The starting design is a 93-residue helical minibinder that lays its first and fifth helices against a thioredoxin family protein, at a site made mostly of loops. All structures here are predicted, and each effect on binding comes from a computed score rather than a measurement.

Target sequence: MSKVLVEFINTCPTCDGYSSYLKELQETYKDKIEVKLYYAGKDFDYLAKYGMVDRGTLIINEKNRYDVLSKKLIEQEIKKAIETPNS

Starting binder sequence: GLSSATINVIIDVLAKYFLRIAASPKADKAVDKAAKKYDYGFDARKFMKEVKKMSLEELKKKMKKAVDKSEDKAEMLGRYQLLGINVRNAIRQ

Computed backbone of the complex, before any changes:
């Protein structure tokens, strides 16, 4: 147990850089995180849980949401979540 | 598989979003831009003009009927979702 769940809602081509970066981070942090990518237009099940978003949105452990993003912020928040054990 | 109850929840989320974005004074121009980015499988301009004239319940029924009629319900929901996102992004610009 204790993998950090990292969900990202990819809303348009400009989000593709963040999706790619999260795939890299999945390799870097392997057993410590689980990355799930949702692509608007193809994946919609997240709508019941998170609603409509109109920009790329990072969600950590189903609780913390970020939609003003940078690669620095993404990695910082993932590292923080790894260091803060939750169920 | 998508249950009818799950489809109804998704449609409620999408319909509320469409009503909000259709109220923007920029909506007509934004819809033109959104229609150029993607083929939604229906007339986006006609749809968004109709939205301006509908209550939430009327819009939900229209969308439910379209989803129920489609060969791939998930794909139809995804097309609605993309229209909403693309129109909203064009309004922001």
């Amino acid at each position: 147990m204790s993998k950090v769940l990292v969900e990202f809602i990819n809303t348009c081509p400009t989000c593709d850089g963040y999706s790619s970066y999260l795939k890299e981070l999945q390799e870097t942090y392997k057993d410590k995180i689980e990355v799930k990518l949702y692509y608007a237009g193809k994946d919609f099940d997240y709508l019941a849980k998170y609603g409509m978003v109109d920009r790329g949105t990072l969600i950590i452990n189903e609780k913390n949401r970020y939609d003003v993003l940078s690669k620095k912020l993404i990695e910082q928040e993932i590292k923080k979540a790894i260091e803060t054990p939750n169920s | 598989g998508l249950s009818s109850a799950t489809i109804n929840v998704i449609i409620d989320v999408l319909a509320k979003y469409f009503l909000r974005i259709a109220a923007s004074p920029k909506a007509d121009k934004a819809v033109d831009k959104a229609a150029k980015k993607y083929d939604y499988g229906f007339d986006a301009r006609k749809f968004m003009k109709e939205v301006k004239k509908m209550s939430l319940e009327e819009l939900k029924k229209k969308m439910k009927k379209a989803v129920d009629k489609s060969e791939d319900k998930a794909e139809m929901l995804g097309r609605y979702q993309l229209l909403g996102i693309n129109v909203r992004n064009a309004i922001r610009q």

Along binder helix 1, Val9 rests on target Ala48, Ile10 on target Phe44 and Val13 on target Gly51, while Leu14 and Tyr17 meet target Met52. On helix 5, Leu77 also touches target Phe44, and Leu82 covers target Ala40 and Gly41. Binder Gln81 lies among the target's Ala40, Phe44 and Met52, hydrogen bonding to its Tyr46 and to the backbone of its Gly41. Farther along, binder Arg88 and Arg92 form salt bridges with target Asp54, and Arg92 also lies against the like-charged target Arg55.

Step 1 makes the substitution L82I in helix 5, and the variant scores above the start. Both side chains contact target Ala40 and Gly41, so the contacts alone do not explain the gain. Isoleucine branches closer to the backbone and may fit these small residues better in this setting. The variant becomes the working design, on which further substitutions are made.

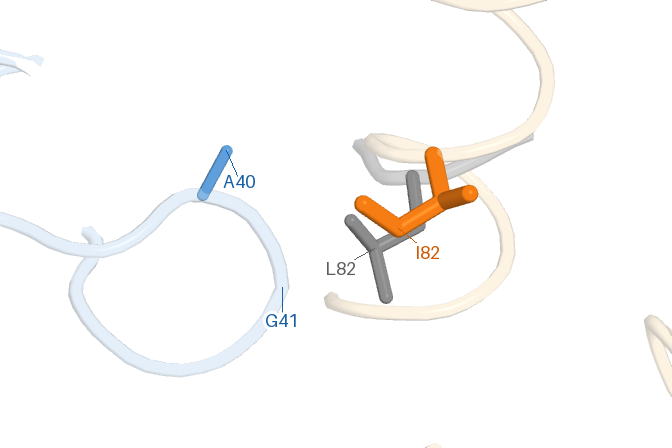
L82I beside target Ala40 and Gly41, with the old side chain in gray, the new one in orange and target residues in blue. In every panel, a dashed line is a polar contact in that particular model; the discussion ignores those that don't recur across predictions.

Step 2 introduces R92D, and the predicted effect is negative. Binder Arg92 pairs with target Asp54 and touches target Arg55. Aspartate gives up both contacts and brings a negative charge close to Asp54, probably turning an attraction into a repulsion. The working design keeps Arg92.

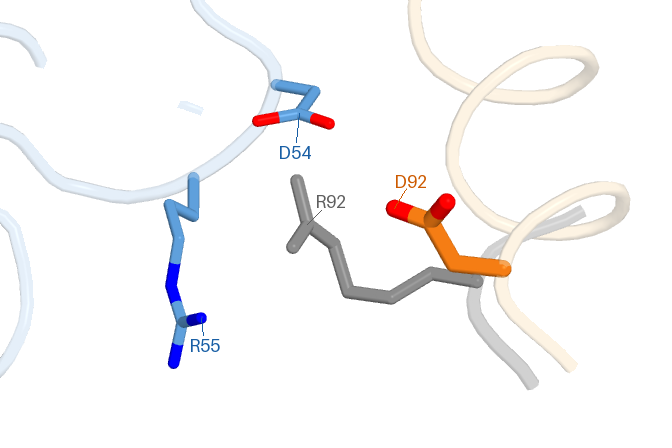
R92D with target Asp54 and Arg55.

Step 3 combines Y17F, Q81R and I82M, scoring far below the working design. The original residues span the target from Ala40 to Met52, but the variant cannot be placed reliably, so its contacts are unknown. A long, charged arginine may be unable to reproduce the hydrogen bonds of binder Gln81, although any of the three substitutions could contribute. None is kept.

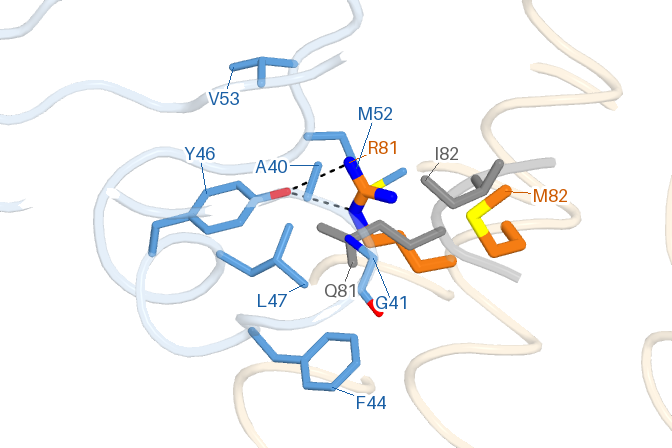
Q81R and I82M among target residues including Ala40, Gly41, Phe44, Tyr46 and Met52.

In step 4, Q81Y, I82T and I85Q together have a large negative predicted effect. In the working design, binder Ile85 sits against target Thr11, a helical turn beyond the binder's Gln81 and Ile82. The variant yields no dependable model of the complex. Exchanging two hydrophobic side chains for polar ones while adding a bulky ring could disrupt this face of helix 5, and the set is discarded.

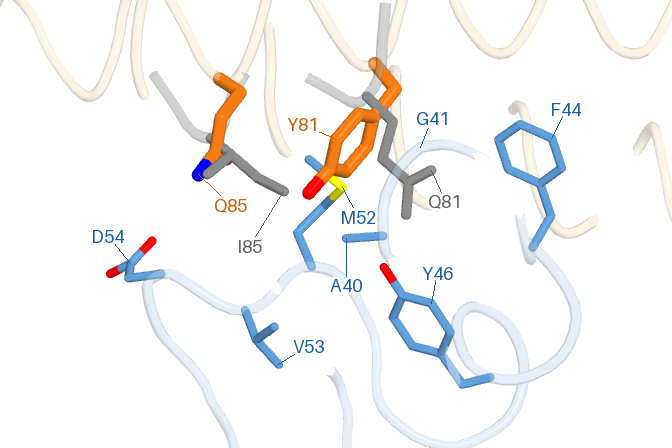
Q81Y and I85Q with target residues including Ala40, Phe44, Tyr46, Met52 and Asp54.

Step 5 tests N89M, which scores about level with the working design. Binder Asn89, on helix 5, hydrogen bonds to the backbone of target Asp54, whereas methionine only grazes that residue. The bond therefore seems to add little net benefit, perhaps because water can satisfy the same groups. Asn89 stays.

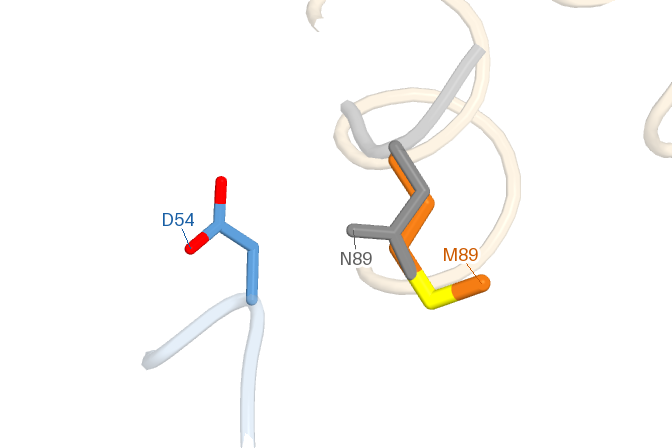
N89M next to target Asp54.

Step 6 places I10K in helix 1, and the predicted effect is strongly negative. Binder Ile10 lies against the ring of target Phe44, and with lysine there the binder's position on the target becomes uncertain. A likely reason is the cost of drawing a charged group out of water into a hydrophobic contact. Ile10 is retained.

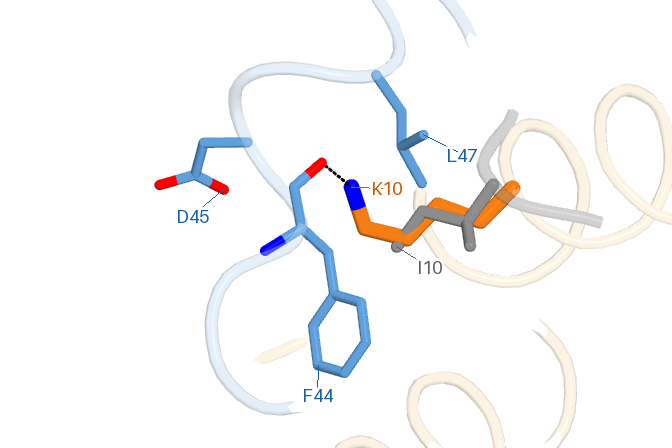
I10K with target Phe44, Asp45 and Leu47.

Step 7 brings together I10V, L14F and I85E, and the result scores far below the working design. The replaced residues contact the target's Phe44, Met52 and Thr11, respectively, and no trustworthy arrangement emerges for their replacements. Glutamate might be repelled by nearby target Asp54, or the altered side-chain sizes might spoil the fit of helix 1. These possibilities cannot be separated, and all three substitutions are dropped.

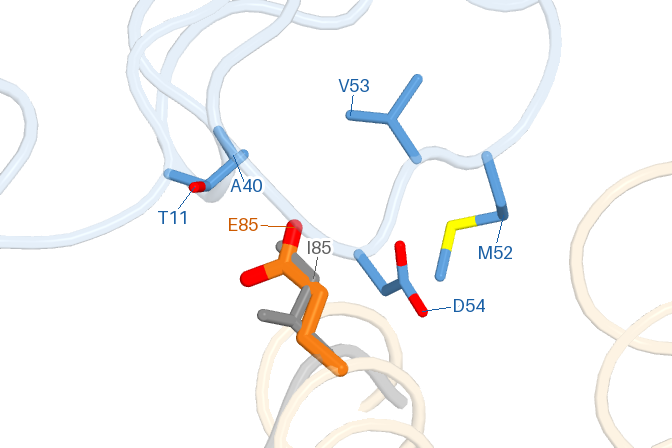
I85E with target Thr11, Ala40, Met52, Val53 and Asp54.

With R92Y in step 8, the predicted effect is negative. Tyrosine makes no lasting contact with the target, so the salt bridge to target Asp54 disappears. Unlike aspartate in step 2, it adds no negative charge, which suggests that losing the arginine's interactions is costly in itself. Binder Arg92 again remains.

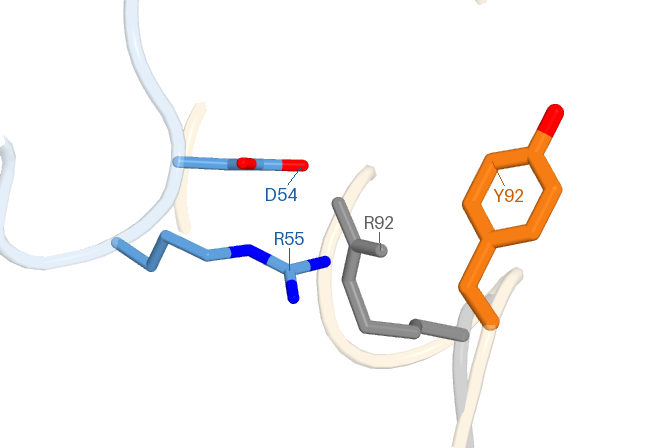
R92Y beside target Asp54 and Arg55.

Step 9 applies I82S, I85H and R92W, a combination that scores far below the working design. It replaces the binder's hydrophobic contacts with target Ala40, Gly41 and Thr11, and removes a charge that pairs with target Asp54. The modelled complex is too uncertain to show what the new side chains do. Several losses along helix 5 may add up, and the set is not carried forward.

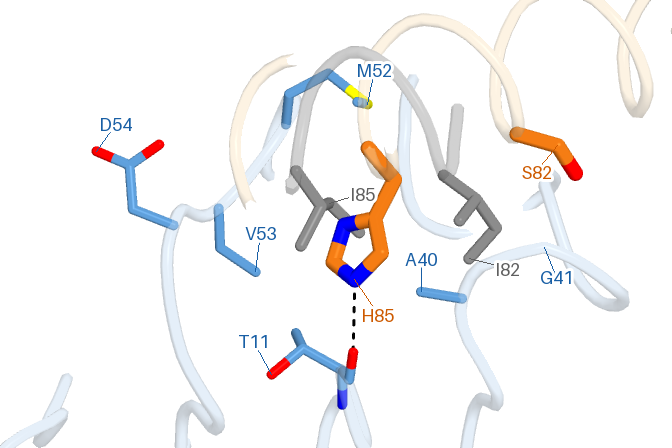
I85H and I82S with target residues including Thr11, Ala40, Gly41 and Asp54.

Step 10 makes R88A in helix 5, and the predicted effect is large and positive. Alanine still touches target Asp54 but cannot form the arginine's salt bridge, and elsewhere binder Leu2 gains a contact with target Phe44. Because binder Arg92 already pairs with Asp54, another arginine may crowd the site or add unwanted positive charge near target Arg55. Alanine also favors helix formation and may let the binder settle more comfortably. This variant becomes the working design.

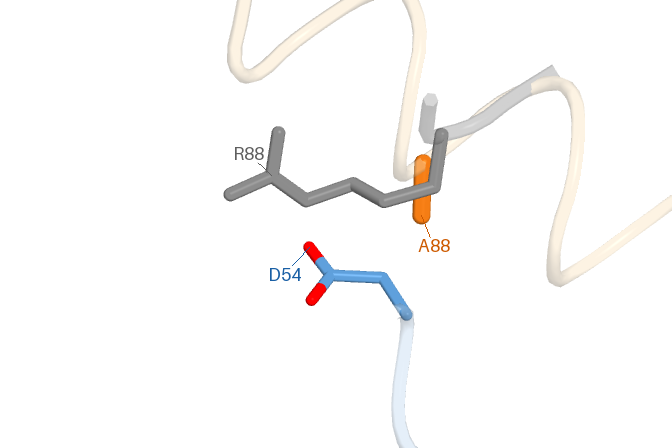
R88A next to target Asp54.

Step 11 combines Y17F, N89R and R92K, with an essentially neutral predicted effect. Binder Phe17 meets target Met52 as the tyrosine does. Binder Arg89 preserves the hydrogen bond to the backbone of target Asp54 and also leans on that residue, while binder Lys92 maintains the salt bridge, still close to target Arg55. Conserved interactions would account for the result, though opposing effects could also cancel. The working design is unchanged.

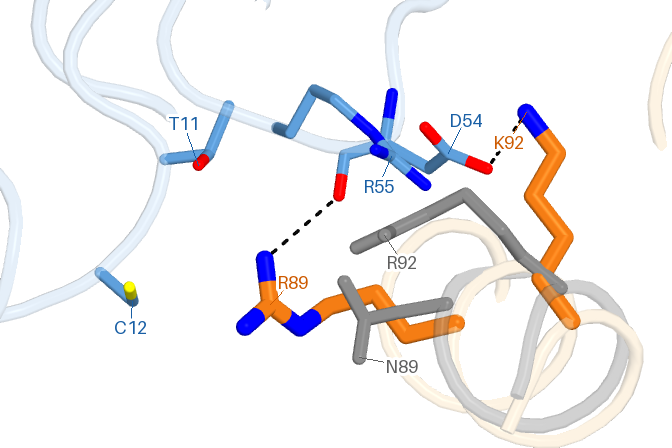
R92K and N89R with target Thr11, Cys12, Asp54 and Arg55.

In step 12, E57K scores about the same as the working design. Binder position 57 lies on helix 4, where neither glutamate nor lysine makes a persistent contact with the target. The charge reversal is presumably too far from the interface to matter, and it is not adopted.

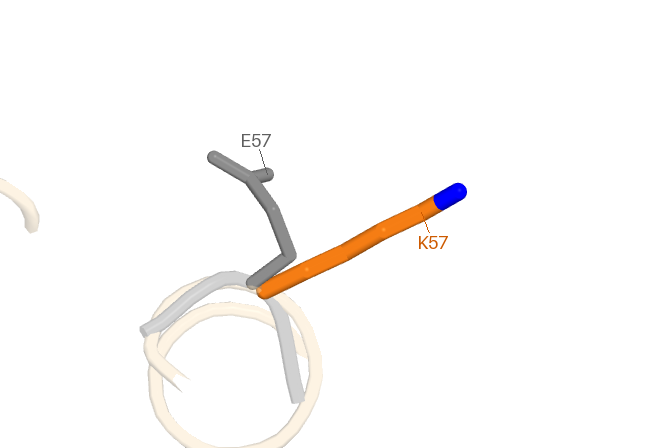
E57K, with no target residue near enough to be drawn.

Step 13 introduces Q81W, which scores far below the working design. Binder Gln81 combines packing against the target's Ala40, Phe44 and Met52 with hydrogen bonds to its Gly41 and Tyr46. The tryptophan variant has no reliable placement, plausibly because its large, rigid rings can neither fit that space nor mimic the amide. Unlike steps 3 and 4, this step isolates the position and shows that a substitution here is enough for a large predicted loss. Gln81 is kept.

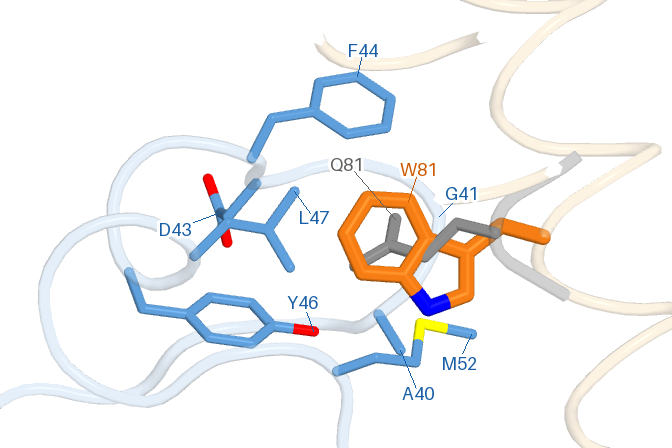
Q81W among target residues including Ala40, Gly41, Phe44, Tyr46 and Met52.

For step 14, which joins L14I, I82L and N86H, the predicted effect is positive. On helix 1, binder Ile14 contacts target Leu47, where the leucine meets target Met52. Binder position 82 returns to its starting leucine and still covers target Ala40 and Gly41, while neither Asn86 nor His86 on helix 5 steadily engages the target. Repacking of helix 1 is a possible cause, particularly as step 1 favors isoleucine at 82, but no substitution can be credited individually. All three enter the working design.

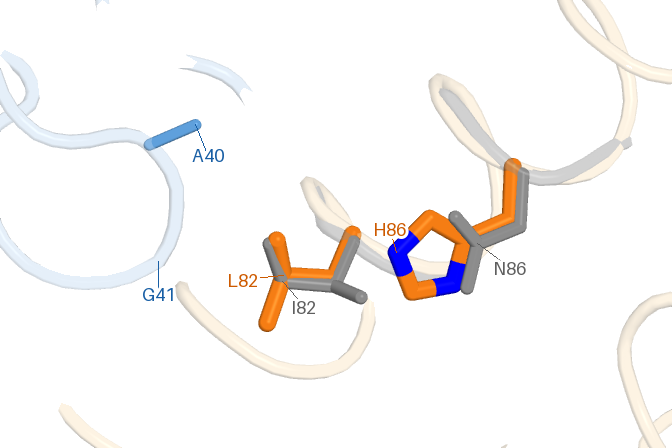
I82L and N86H with target Ala40 and Gly41.

Step 15 tests N89Q and leaves the score about where it is. The longer amide keeps the hydrogen bond to the backbone of target Asp54 and adds packing against that residue, while binder Ile85 loses its own contact with it. One contact may simply be traded for another. The working design retains Asn89.

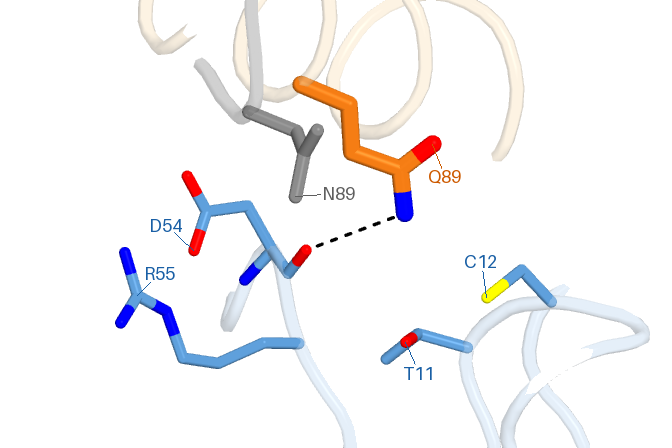
N89Q with target Thr11, Cys12, Asp54 and Arg55.

Step 16 makes V13I in helix 1, with no clear predicted effect. In the working design, binder Val13 touches target Leu47 and Gly51, whereas isoleucine touches only Leu47. Either branched hydrophobic side chain appears adequate here, and valine stays.

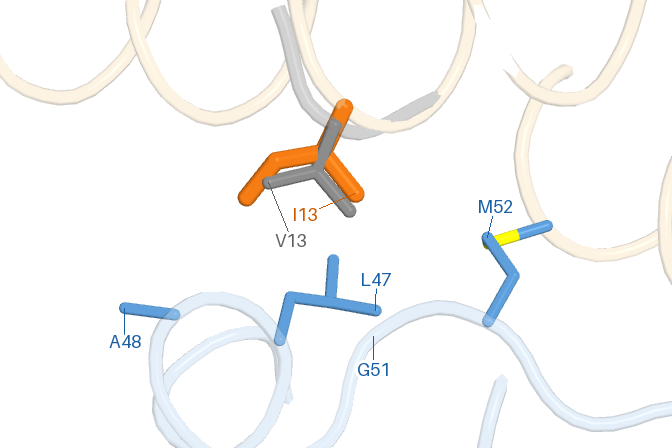
V13I with target Leu47, Ala48, Gly51 and Met52.

The best design overall is the one from step 14, which scores far above the start. It carries L14I, N86H and R88A, with binder position 82 back at leucine, and its interface is predicted with confidence.

Final binder sequence: GLSSATINVIIDVIAKYFLRIAASPKADKAVDKAAKKYDYGFDARKFMKEVKKMSLEELKKKMKKAVDKSEDKAEMLGRYQLLGIHVANAIRQ

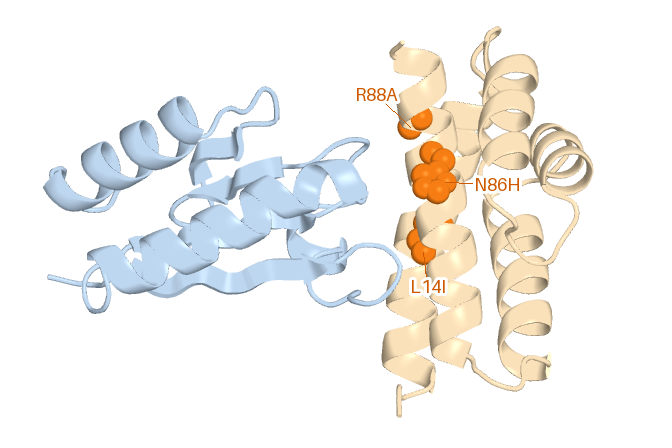
The whole final complex, with the target in pale blue, the binder in pale orange and the side chains that differ from the start as orange spheres.

Against this target, the predictions favor a binder that surrounds a hydrogen-bonding glutamine with hydrophobic packing. Binder Gln81 reaches target Tyr46 and the backbone of target Gly41. Around it, the binder's Leu2, Ile10 and Leu77 cover target Phe44, its Val13 and Ile14 meet target Leu47, and an aromatic ring at position 17 rests on target Met52. On helix 5, the favored designs have leucine or isoleucine at 82, over target Ala40 and Gly41, and isoleucine at 85, against target Thr11 and Asp54, although position 85 is varied only in combinations.

Near target Asp54, the predictions favor a positive side chain at binder position 92 and a small alanine over arginine at 88, even at the price of a salt bridge. Binder position 89 tolerates several side chains, and the distant position 57 accepts either charge. The substitutions to avoid, on these predictions, are lysine at 10, a bulky replacement for Gln81, an acidic or neutral aromatic residue at 92 and, less certainly, polar residues at 82 and 85.